# A helical minibinder against an actinomycete YlxR domain-containing protein

Target sequence: MCVGCRQRAEITELVRVVAQKCDDTTGLVVDPAKTMPGRGAWLHARAECISVATRRRAFAAALRTPGLTADPEDLAEQLGVITH

Starting binder sequence: SRIARYIRELVEVYKSREFRRKLREIDQQIYNRLRILINKMKREPPSSITPEAIRNIIRALEEALRRAKDPETRRRLKRMIEILKLLLRALEQ

The predicted pose of the binder on its target:
Amino acid sequence: MCVGCRQRAEITELVRVVAQKCDDTTGLVVDPAKTMPGRGAWLHARAECISVATRRRAFAAALRTPGLTADPEDLAEQLGVITH
Amino acid sequence: SRIARYIRELVEVYKSREFRRKLREIDQQIYNRLRILINKMKREPPSSITPEAIRNIIRALEEALRRAKDPETRRRLKRMIEILKLLLRALEQ
Repeated sequence: MCVGCRQRAEITELVRVVAQKCDDTTGLVVDPAKTMPGRGAWLHARAECISVATRRRAFAAALRTPGLTADPEDLAEQLGVITH
Repeated sequence: SRIARYIRELVEVYKSREFRRKLREIDQQIYNRLRILINKMKREPPSSITPEAIRNIIRALEEALRRAKDPETRRRLKRMIEILKLLLRALEQ
């Protein structure tokens, strides 16, 4: 299920993201190869799903990481998605 | 302040999309660690940046520099490491 649009989708249609702790900060990391350890969240690589997920703070809940934020422009760049 | 100036200079070196692409090719984990730190520096006060975080990223970038072949990428890595060492010194004073 995409954390943005909440629609069921094939795992091949979605990109995996994980929370990665780096020193005293945790950030959202895109895992396109689906190889990184830990809990994952899943997202369509498109502007609408990026926007909804960031506004709803869906990543913090899905990854059980309170306070985790994602900048929509940074996430779009990581996913290769054009936003306006 | 000196700390704010160093952060601005670091962000400026990081702005190159080609540099980011090349760094990601060298080591995706080093790229992600740098990206997370840069985003924190943009978002949060300088007081939230710890000397230990700076030391850790310096070590990571030195590893990336050892593996980098592209002259522009090497130059930007060297510049970033230089700025980070100045920042570390300022934070520890």

The target was a YlxR domain-containing protein from Actinomycetes. The site spanned a pair of strands carrying Gln20, Cys22, Thr25, Gly27 and Val29, the acidic Asp23–Asp24 loop between them, and a helix presenting Asp74, Glu77 and Gln78. The structures and binding outcomes described here were all computed rather than measured.

The starting binder, the first incumbent, laid helix 3 against the strands, with its Arg35 reaching across to the target helix. Helix 2 brought Arg17 and Arg20 to target Glu77, and helix 4 set Ala53 and Asn56 against target Asp23. Each mutant was made from the incumbent, the best design so far, and compared with it.

## Arg43→Lys and Leu87→Ile

The Arg43→Lys, Leu87→Ile mutant showed essentially unchanged predicted binding. On helix 3, Arg43 had only grazed target Thr25 and Thr69, whereas lysine hydrogen-bonded to Thr69. Elsewhere, binder Asn56 stopped packing against target Asp23, which may have offset the new bond. Position 87, on helix 5, made no lasting target contact with either side chain. The starting design stayed.

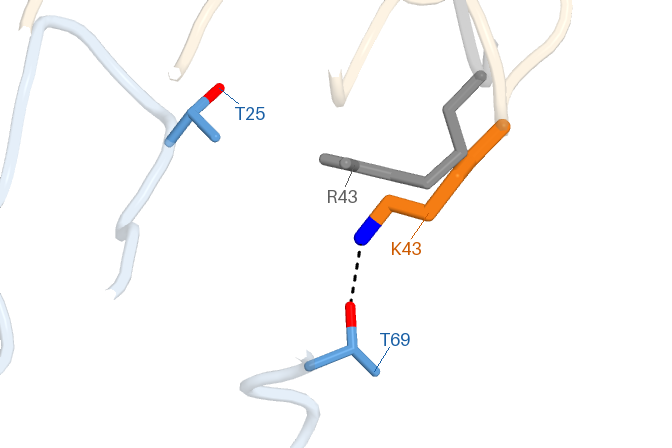
Binder Arg43→Lys, with the old side chain in gray, the new one in orange, and target Thr25 and Thr69 in blue. The close-ups each come from a single predicted structure, whose polar contacts are dashed; only those that persist from model to model count as bonds in the text.

## Arg17→Met, Arg20→Ile, Arg43→Met and Glu52→Pro

Introducing Arg17→Met, Arg20→Ile, Arg43→Met and Glu52→Pro weakened modelled binding, and the set was dropped. The mutant could not be placed reliably on the target. Arg17 and Arg20 had formed salt bridges with target Glu77, which uncharged side chains cannot do, and proline might have disturbed helix 4. The mutations came together, so their costs could not be separated.

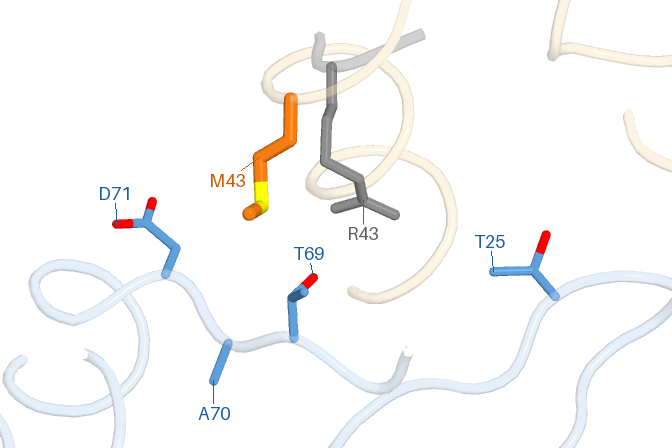
Binder Arg43→Met with target Thr25, Thr69, Ala70 and Asp71.

## Arg43→Gly and Ser48→Tyr

With Arg43→Gly and Ser48→Tyr, the binder's engagement was predicted to be impaired, and neither was kept. Arg43 had been peripheral, and Ser48, in a loop, had only brushed target Asp24, so the old contacts explained little, and the new pose was uncertain. Glycine may have loosened helix 3, or tyrosine may have crowded the target loop.

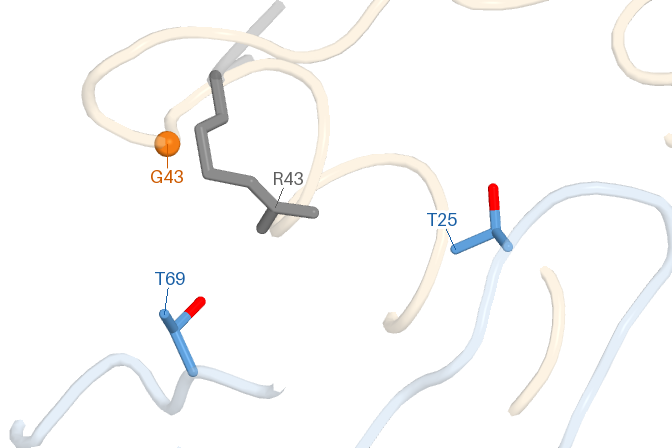
Binder Arg43→Gly with target Thr25 and Thr69.

## Arg35→Tyr and Thr50→Ala

In this binder, Arg35→Tyr with Thr50→Ala did not appreciably alter computed binding, and the incumbent stood. Arg35 had made a salt bridge to target Asp74 and hydrogen bonds to target Gln78 and the Leu28 backbone. Tyrosine kept only the packing against Asp74, while loop position 50 lost a faint contact with target Asp24. Binder Arg24 now engaged target Glu77 and Gln78, and binder Tyr31 hydrogen-bonded to Asp74, suggesting that neighbours could compensate for the arginine.

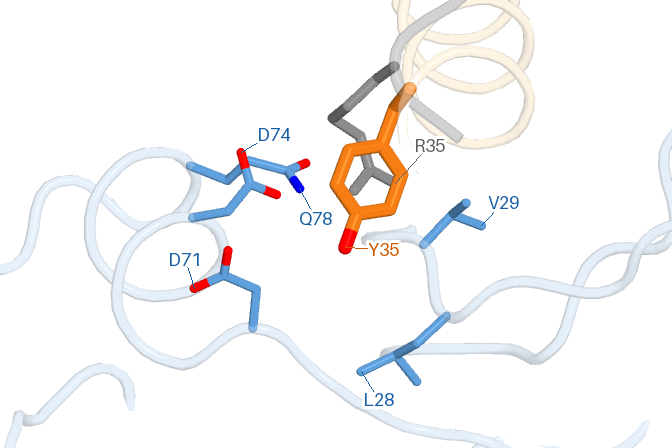
Binder Arg35→Tyr with target Leu28, Asp74 and Gln78.

## Asn32→Trp

The Asn32→Trp mutant showed reduced predicted binding and was discarded. Asn32, on helix 3, had rested against target Val29. No dependable pose emerged with tryptophan, plausibly because an indole was too bulky where the helix lay close to the strand.

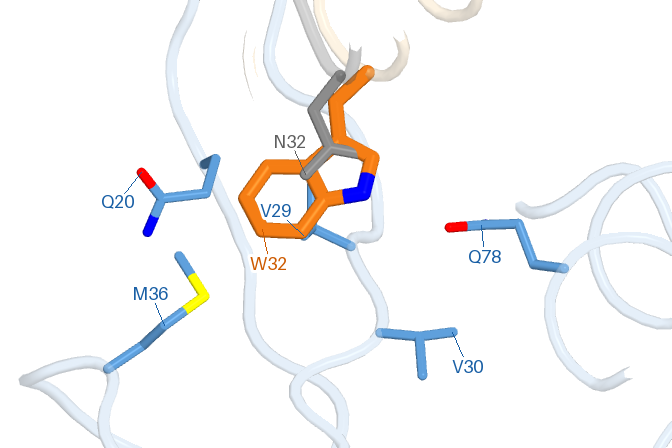
Binder Asn32→Trp with target Gln20, Val29 and Val30.

## Gln29→Tyr

On helix 3, Gln29→Tyr left modelled binding much as it was. Glutamine had hydrogen-bonded to target Gln20, which tyrosine scarcely touched, so that bond probably contributed little. The incumbent kept its glutamine.

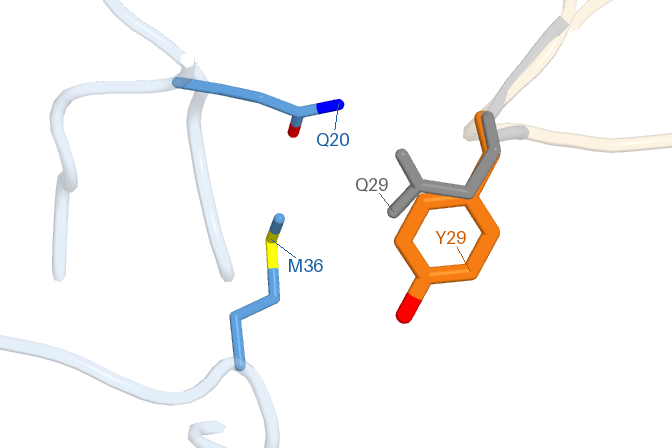
Binder Gln29→Tyr with target Gln20 and Met36.

## Asn32→Leu, Arg35→His, Glu52→Leu and Ala53→Leu

When the binder took on Asn32→Leu, Arg35→His, Glu52→Leu and Ala53→Leu, its expected engagement was severely impaired, and the set was rejected. There was no trustworthy complex to inspect. Histidine probably could not span Arg35's contacts, and leucines at 52 and 53 would have brought hydrophobic bulk toward charged target Asp23. Leu32 could also have fitted poorly against target Val29.

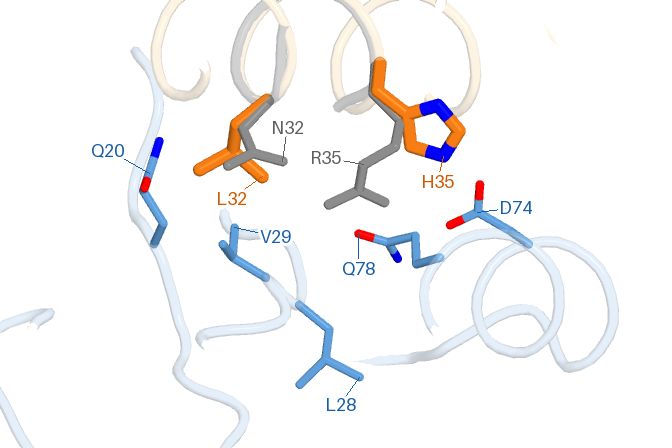
Binder Asn32→Leu and Arg35→His, laid onto the earlier design's pose, with target Leu28, Val29, Asp74 and Gln78.

## Gln28→Asn, Gln29→Asp, Ile36→Val and Lys40→Phe

Together, Gln28→Asn, Gln29→Asp, Ile36→Val and Lys40→Phe sharply reduced computed binding and were not retained. All lay on helix 3, and the mutant's placement was unresolved. Ile36 had covered target Cys22, Thr25 and Gly27, and Lys40 had hydrogen-bonded to Thr25. Valine offers less packing surface and phenylalanine cannot make that bond, though neither was tested alone.

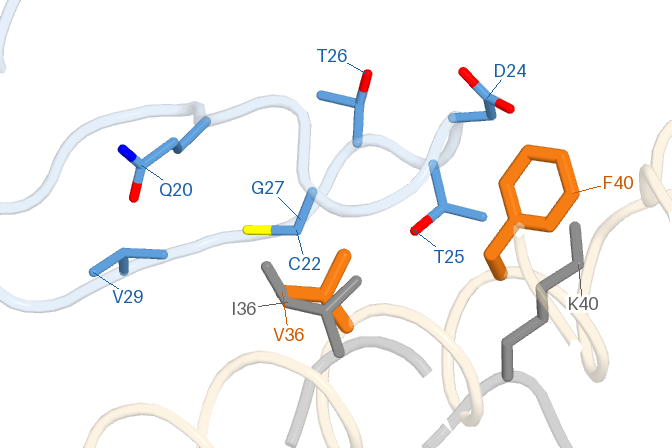
Binder Ile36→Val and Lys40→Phe with target Cys22, Thr25 and Gly27.

## Arg35→Leu and Thr50→Lys

The Arg35→Leu, Thr50→Lys mutant showed improved predicted binding and became the incumbent. Leucine gave up arginine's polar network but still lay against target Asp74. Lys50 formed a salt bridge with target Asp24, which threonine had hardly reached, a natural match for an acidic loop.

The surroundings shifted too. Binder Arg24 paired with target Glu77 and packed against Gln78, and binder Gln28 met target Pro32. Binder Arg20 lost its bridge to Glu77, and binder Asn56 its packing against target Asp23. Either mutation, or both, could have produced the gain.

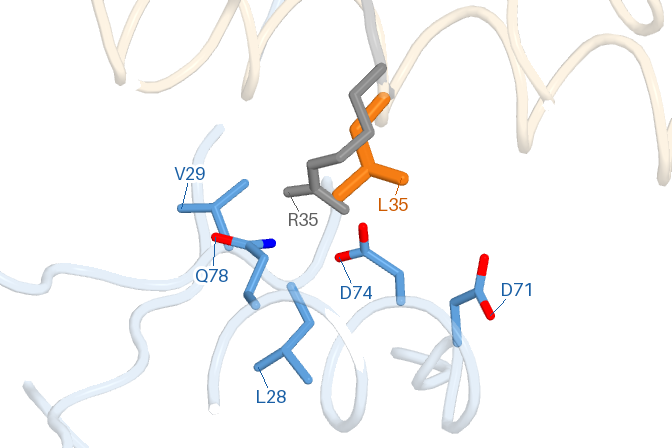
Binder Arg35→Leu with target Leu28, Asp74 and Gln78.

## Leu35→Arg and Lys50→Arg

Placing Leu35→Arg and Lys50→Arg in the binder weakened modelled binding, so Leu35 and Lys50 stayed. Arg50 preserved the bridge to target Asp24, Arg35 recovered its old network, and binder Arg20 again paired with target Glu77. However, binder Arg24 and Gln28 lost the contacts they had just gained. With position 50 making the same contacts, Arg35 seemed the likelier cause, perhaps because it favored a seating that suited its neighbours less well.

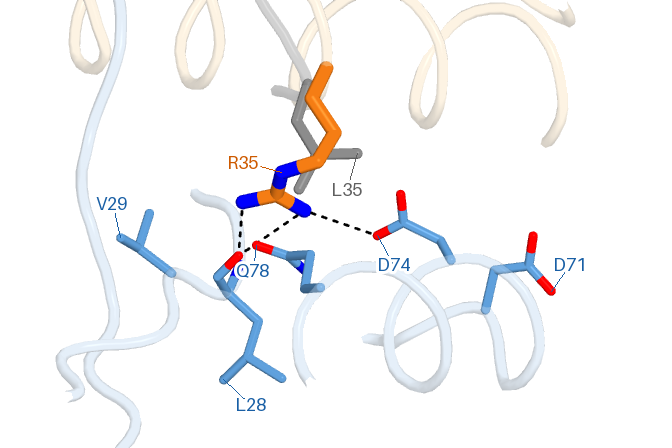
Binder Leu35→Arg with target Leu28, Asp74 and Gln78.

## Arg20→Asn, Gln28→Tyr, Ile36→Phe and Ala53→Ser

With Arg20→Asn, Gln28→Tyr, Ile36→Phe and Ala53→Ser, engagement was predicted to be far poorer, and the incumbent held. In the incumbent, Arg20 paired with target Asp74, Gln28 touched target Pro32 and Gln78, and Ile36 sat among target Gln20, Cys22, Thr25, Gly27 and Val29. The mutant had no well-defined binding mode. An oversized ring at 36 and the lost charge at 20 were both plausible contributors.

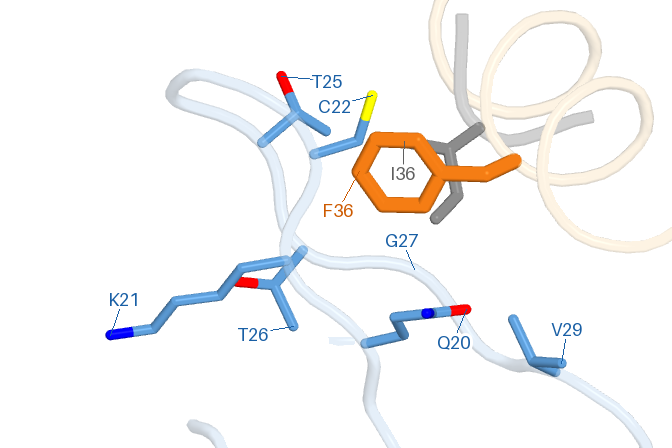
Binder Ile36→Phe with target Gln20, Cys22, Thr25, Gly27 and Val29.

## Tyr31→Lys

On its own, Tyr31→Lys greatly reduced computed binding and was dropped. From helix 3, tyrosine had packed against target Asp74 and hydrogen-bonded to it. Lysine paired with target Glu77 instead, while binder Arg24 and Gln28 lost contact with target Gln78, and Gln28 also left target Pro32. The new salt bridge may have come at the expense of the surrounding fit.

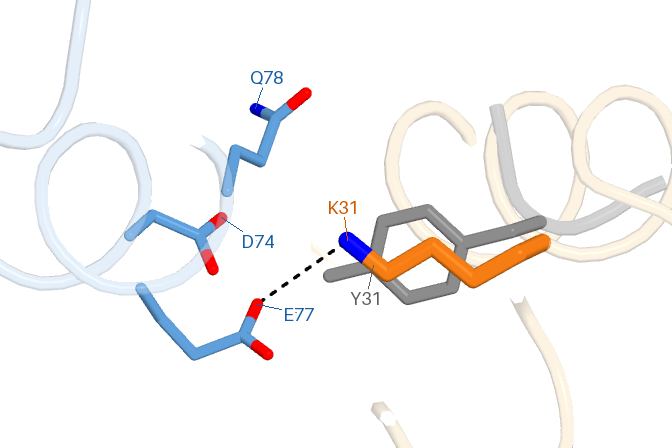
Binder Tyr31→Lys with target Asp74, Glu77 and Gln78.

## Val11→Ile, Gln28→Ile, Tyr31→Asn and Ile54→Val

The mutant carrying Val11→Ile, Gln28→Ile, Tyr31→Asn and Ile54→Val showed stronger predicted binding and took over as incumbent. Ile28 lost glutamine's hydrogen bond to target Gln78 but gave target Pro32 a nonpolar partner. Asn31 had no persistent target contact, nor did positions 11 and 54, before or after.

Binder Asn39 now hydrogen-bonded to target Asp74, and binder Arg20 packed against target Glu77, although Arg24 came away from Gln78. No single mutation could be credited. Tyrosine was dispensable in this setting, which hinted that the trouble with Lys31 lay partly in the lysine itself.

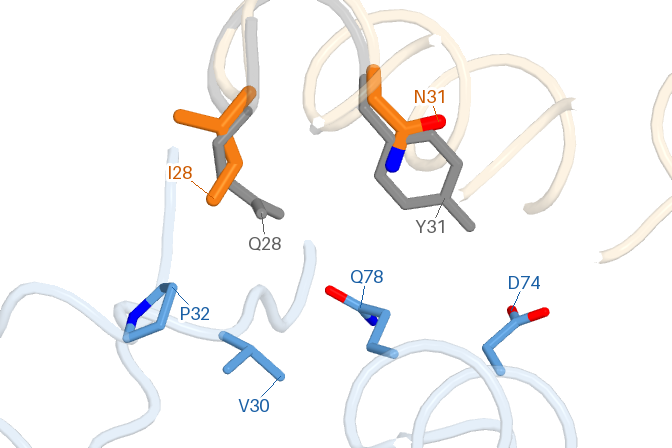
Binder Gln28→Ile and Tyr31→Asn with target Val30, Pro32, Asp74 and Gln78.

## Ile36→Met

On helix 3, Ile36→Met weakened modelled binding drastically and was rejected. Isoleucine had fitted across the target strands from Gln20 and Cys22 to Val29, whereas methionine yielded no convincing complex. Both are hydrophobic and similar in size, so the patch probably depended on isoleucine's compact, branched shape.

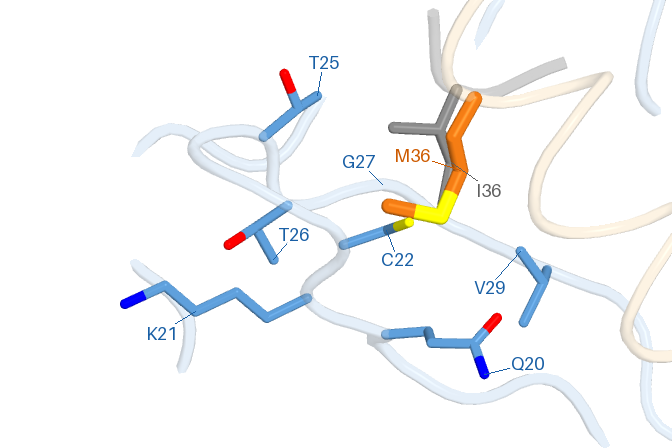
Binder Ile36→Met with target Gln20, Cys22, Thr25, Gly27 and Val29.

## Asn39→Met and Asn56→Val

Once the binder took on Asn39→Met and Asn56→Val, its expected engagement fell steeply, so both asparagines stayed. Asn39 had hydrogen-bonded to target Asp74, and Asn56 to target Asp23. Met39 instead lay against target Thr69, Ala70 and Asp71, with binder Arg43 also settling against Thr69, while Val56 made no stable contact. Binder Lys40 lost its bond to target Thr25, and binder Ala53 left Asp23. The added packing apparently could not replace those interactions.

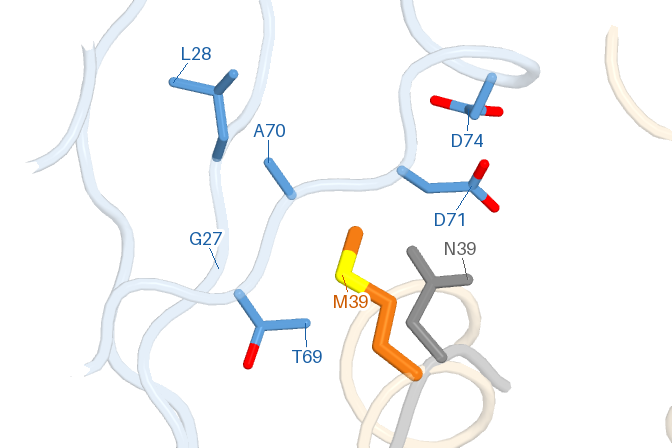
Binder Asn39→Met with target Thr69, Ala70, Asp71 and Asp74.

## Ile57→Thr

In this binder, Ile57→Thr boosted computed binding and was carried forward. Neither side chain at this helix 4 position contacted the target consistently. Elsewhere, binder Ile28 reached target Met36 and binder Arg33 paired with target Asp23, while binder Lys50 lost its bridge to target Asp24. The helices may have settled differently, but no direct contact explained the gain.

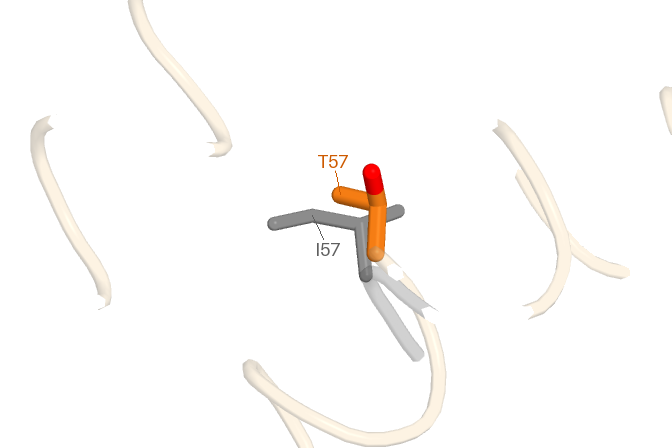
Binder Ile57→Thr, with no target residue close enough to be drawn.

## Arg17→Glu, Arg21→Lys, Ile36→Ser and Lys40→Asn

The Arg17→Glu, Arg21→Lys, Ile36→Ser, Lys40→Asn mutant showed greatly reduced predicted binding, and the incumbent remained. How the mutant sat on the target was unclear. On helix 2, Arg17 had lain against target Glu77, which Arg21 only skimmed, so glutamate at 17 may have brought like charges together. On helix 3, a small polar serine probably could not cover the strand patch as Ile36 had, and asparagine may have been too short to keep Lys40's hydrogen bond to target Thr25. The loss could not be assigned to any one mutation.

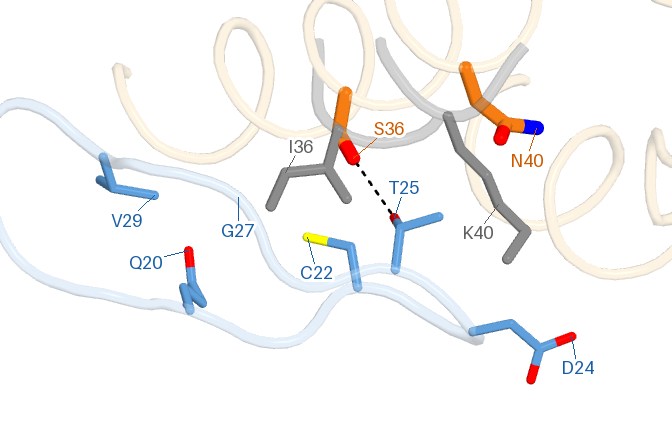
Binder Ile36→Ser and Lys40→Asn with target Gln20, Cys22, Thr25, Gly27 and Val29.

## The final design

The Ile57→Thr mutant was the best design overall, with far better predicted binding than the start. It carried Val11→Ile, Gln28→Ile, Tyr31→Asn, Arg35→Leu, Thr50→Lys, Ile54→Val and Ile57→Thr.

Final binder sequence: SRIARYIRELIEVYKSREFRRKLREIDIQINNRLLILINKMKREPPSSIKPEAVRNTIRALEEALRRAKDPETRRRLKRMIEILKLLLRALEQ

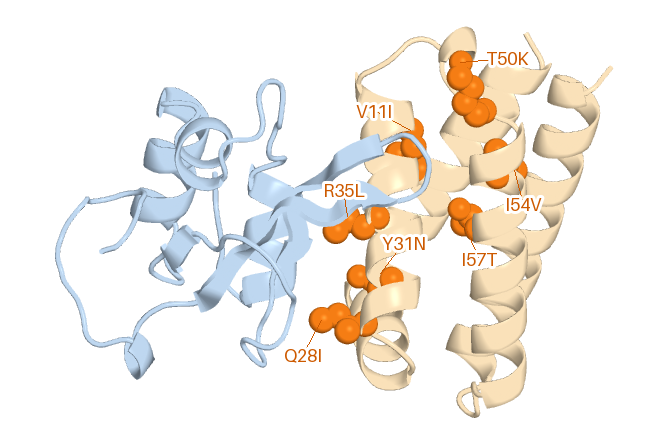
The whole final complex, with the target in pale blue, the binder in pale orange, and side chains that differ from the start as orange spheres.

## What this target wants from a binder

The predictions favored a close fit of helix 3 against the target strands, centered on binder Ile36 with a modest Asn32 beside it. Every mutant that replaced Ile36 fared far worse, although only methionine was tested alone. The best model also had aliphatic side chains at binder 28, against target Pro32 and Met36, and at binder 35, against target Asp74, each introduced alongside other mutations.

Around that center, the predictions favored hydrogen-bonding and basic side chains. Binder Asn39, Lys40 and Asn56 bonded to target Asp74, Thr25 and Asp23, respectively. Binder Arg17, Arg20 and Arg24 faced the acidic target helix, while binder Arg33 and Lys42 paired with target Asp23 and Asp71. Away from the interface, threonine was preferred to isoleucine at binder 57. Binder 29 tolerated tyrosine, and 43 tolerated lysine.

The models argued against tryptophan at binder 32, methionine at 36, lysine at 31, and hydrophobic replacement of Asn39 and Asn56 together. A new salt bridge did not guarantee better predicted binding: Lys31 and the restored Arg35 each made one, in mutants that lost neighbouring contacts and fared worse.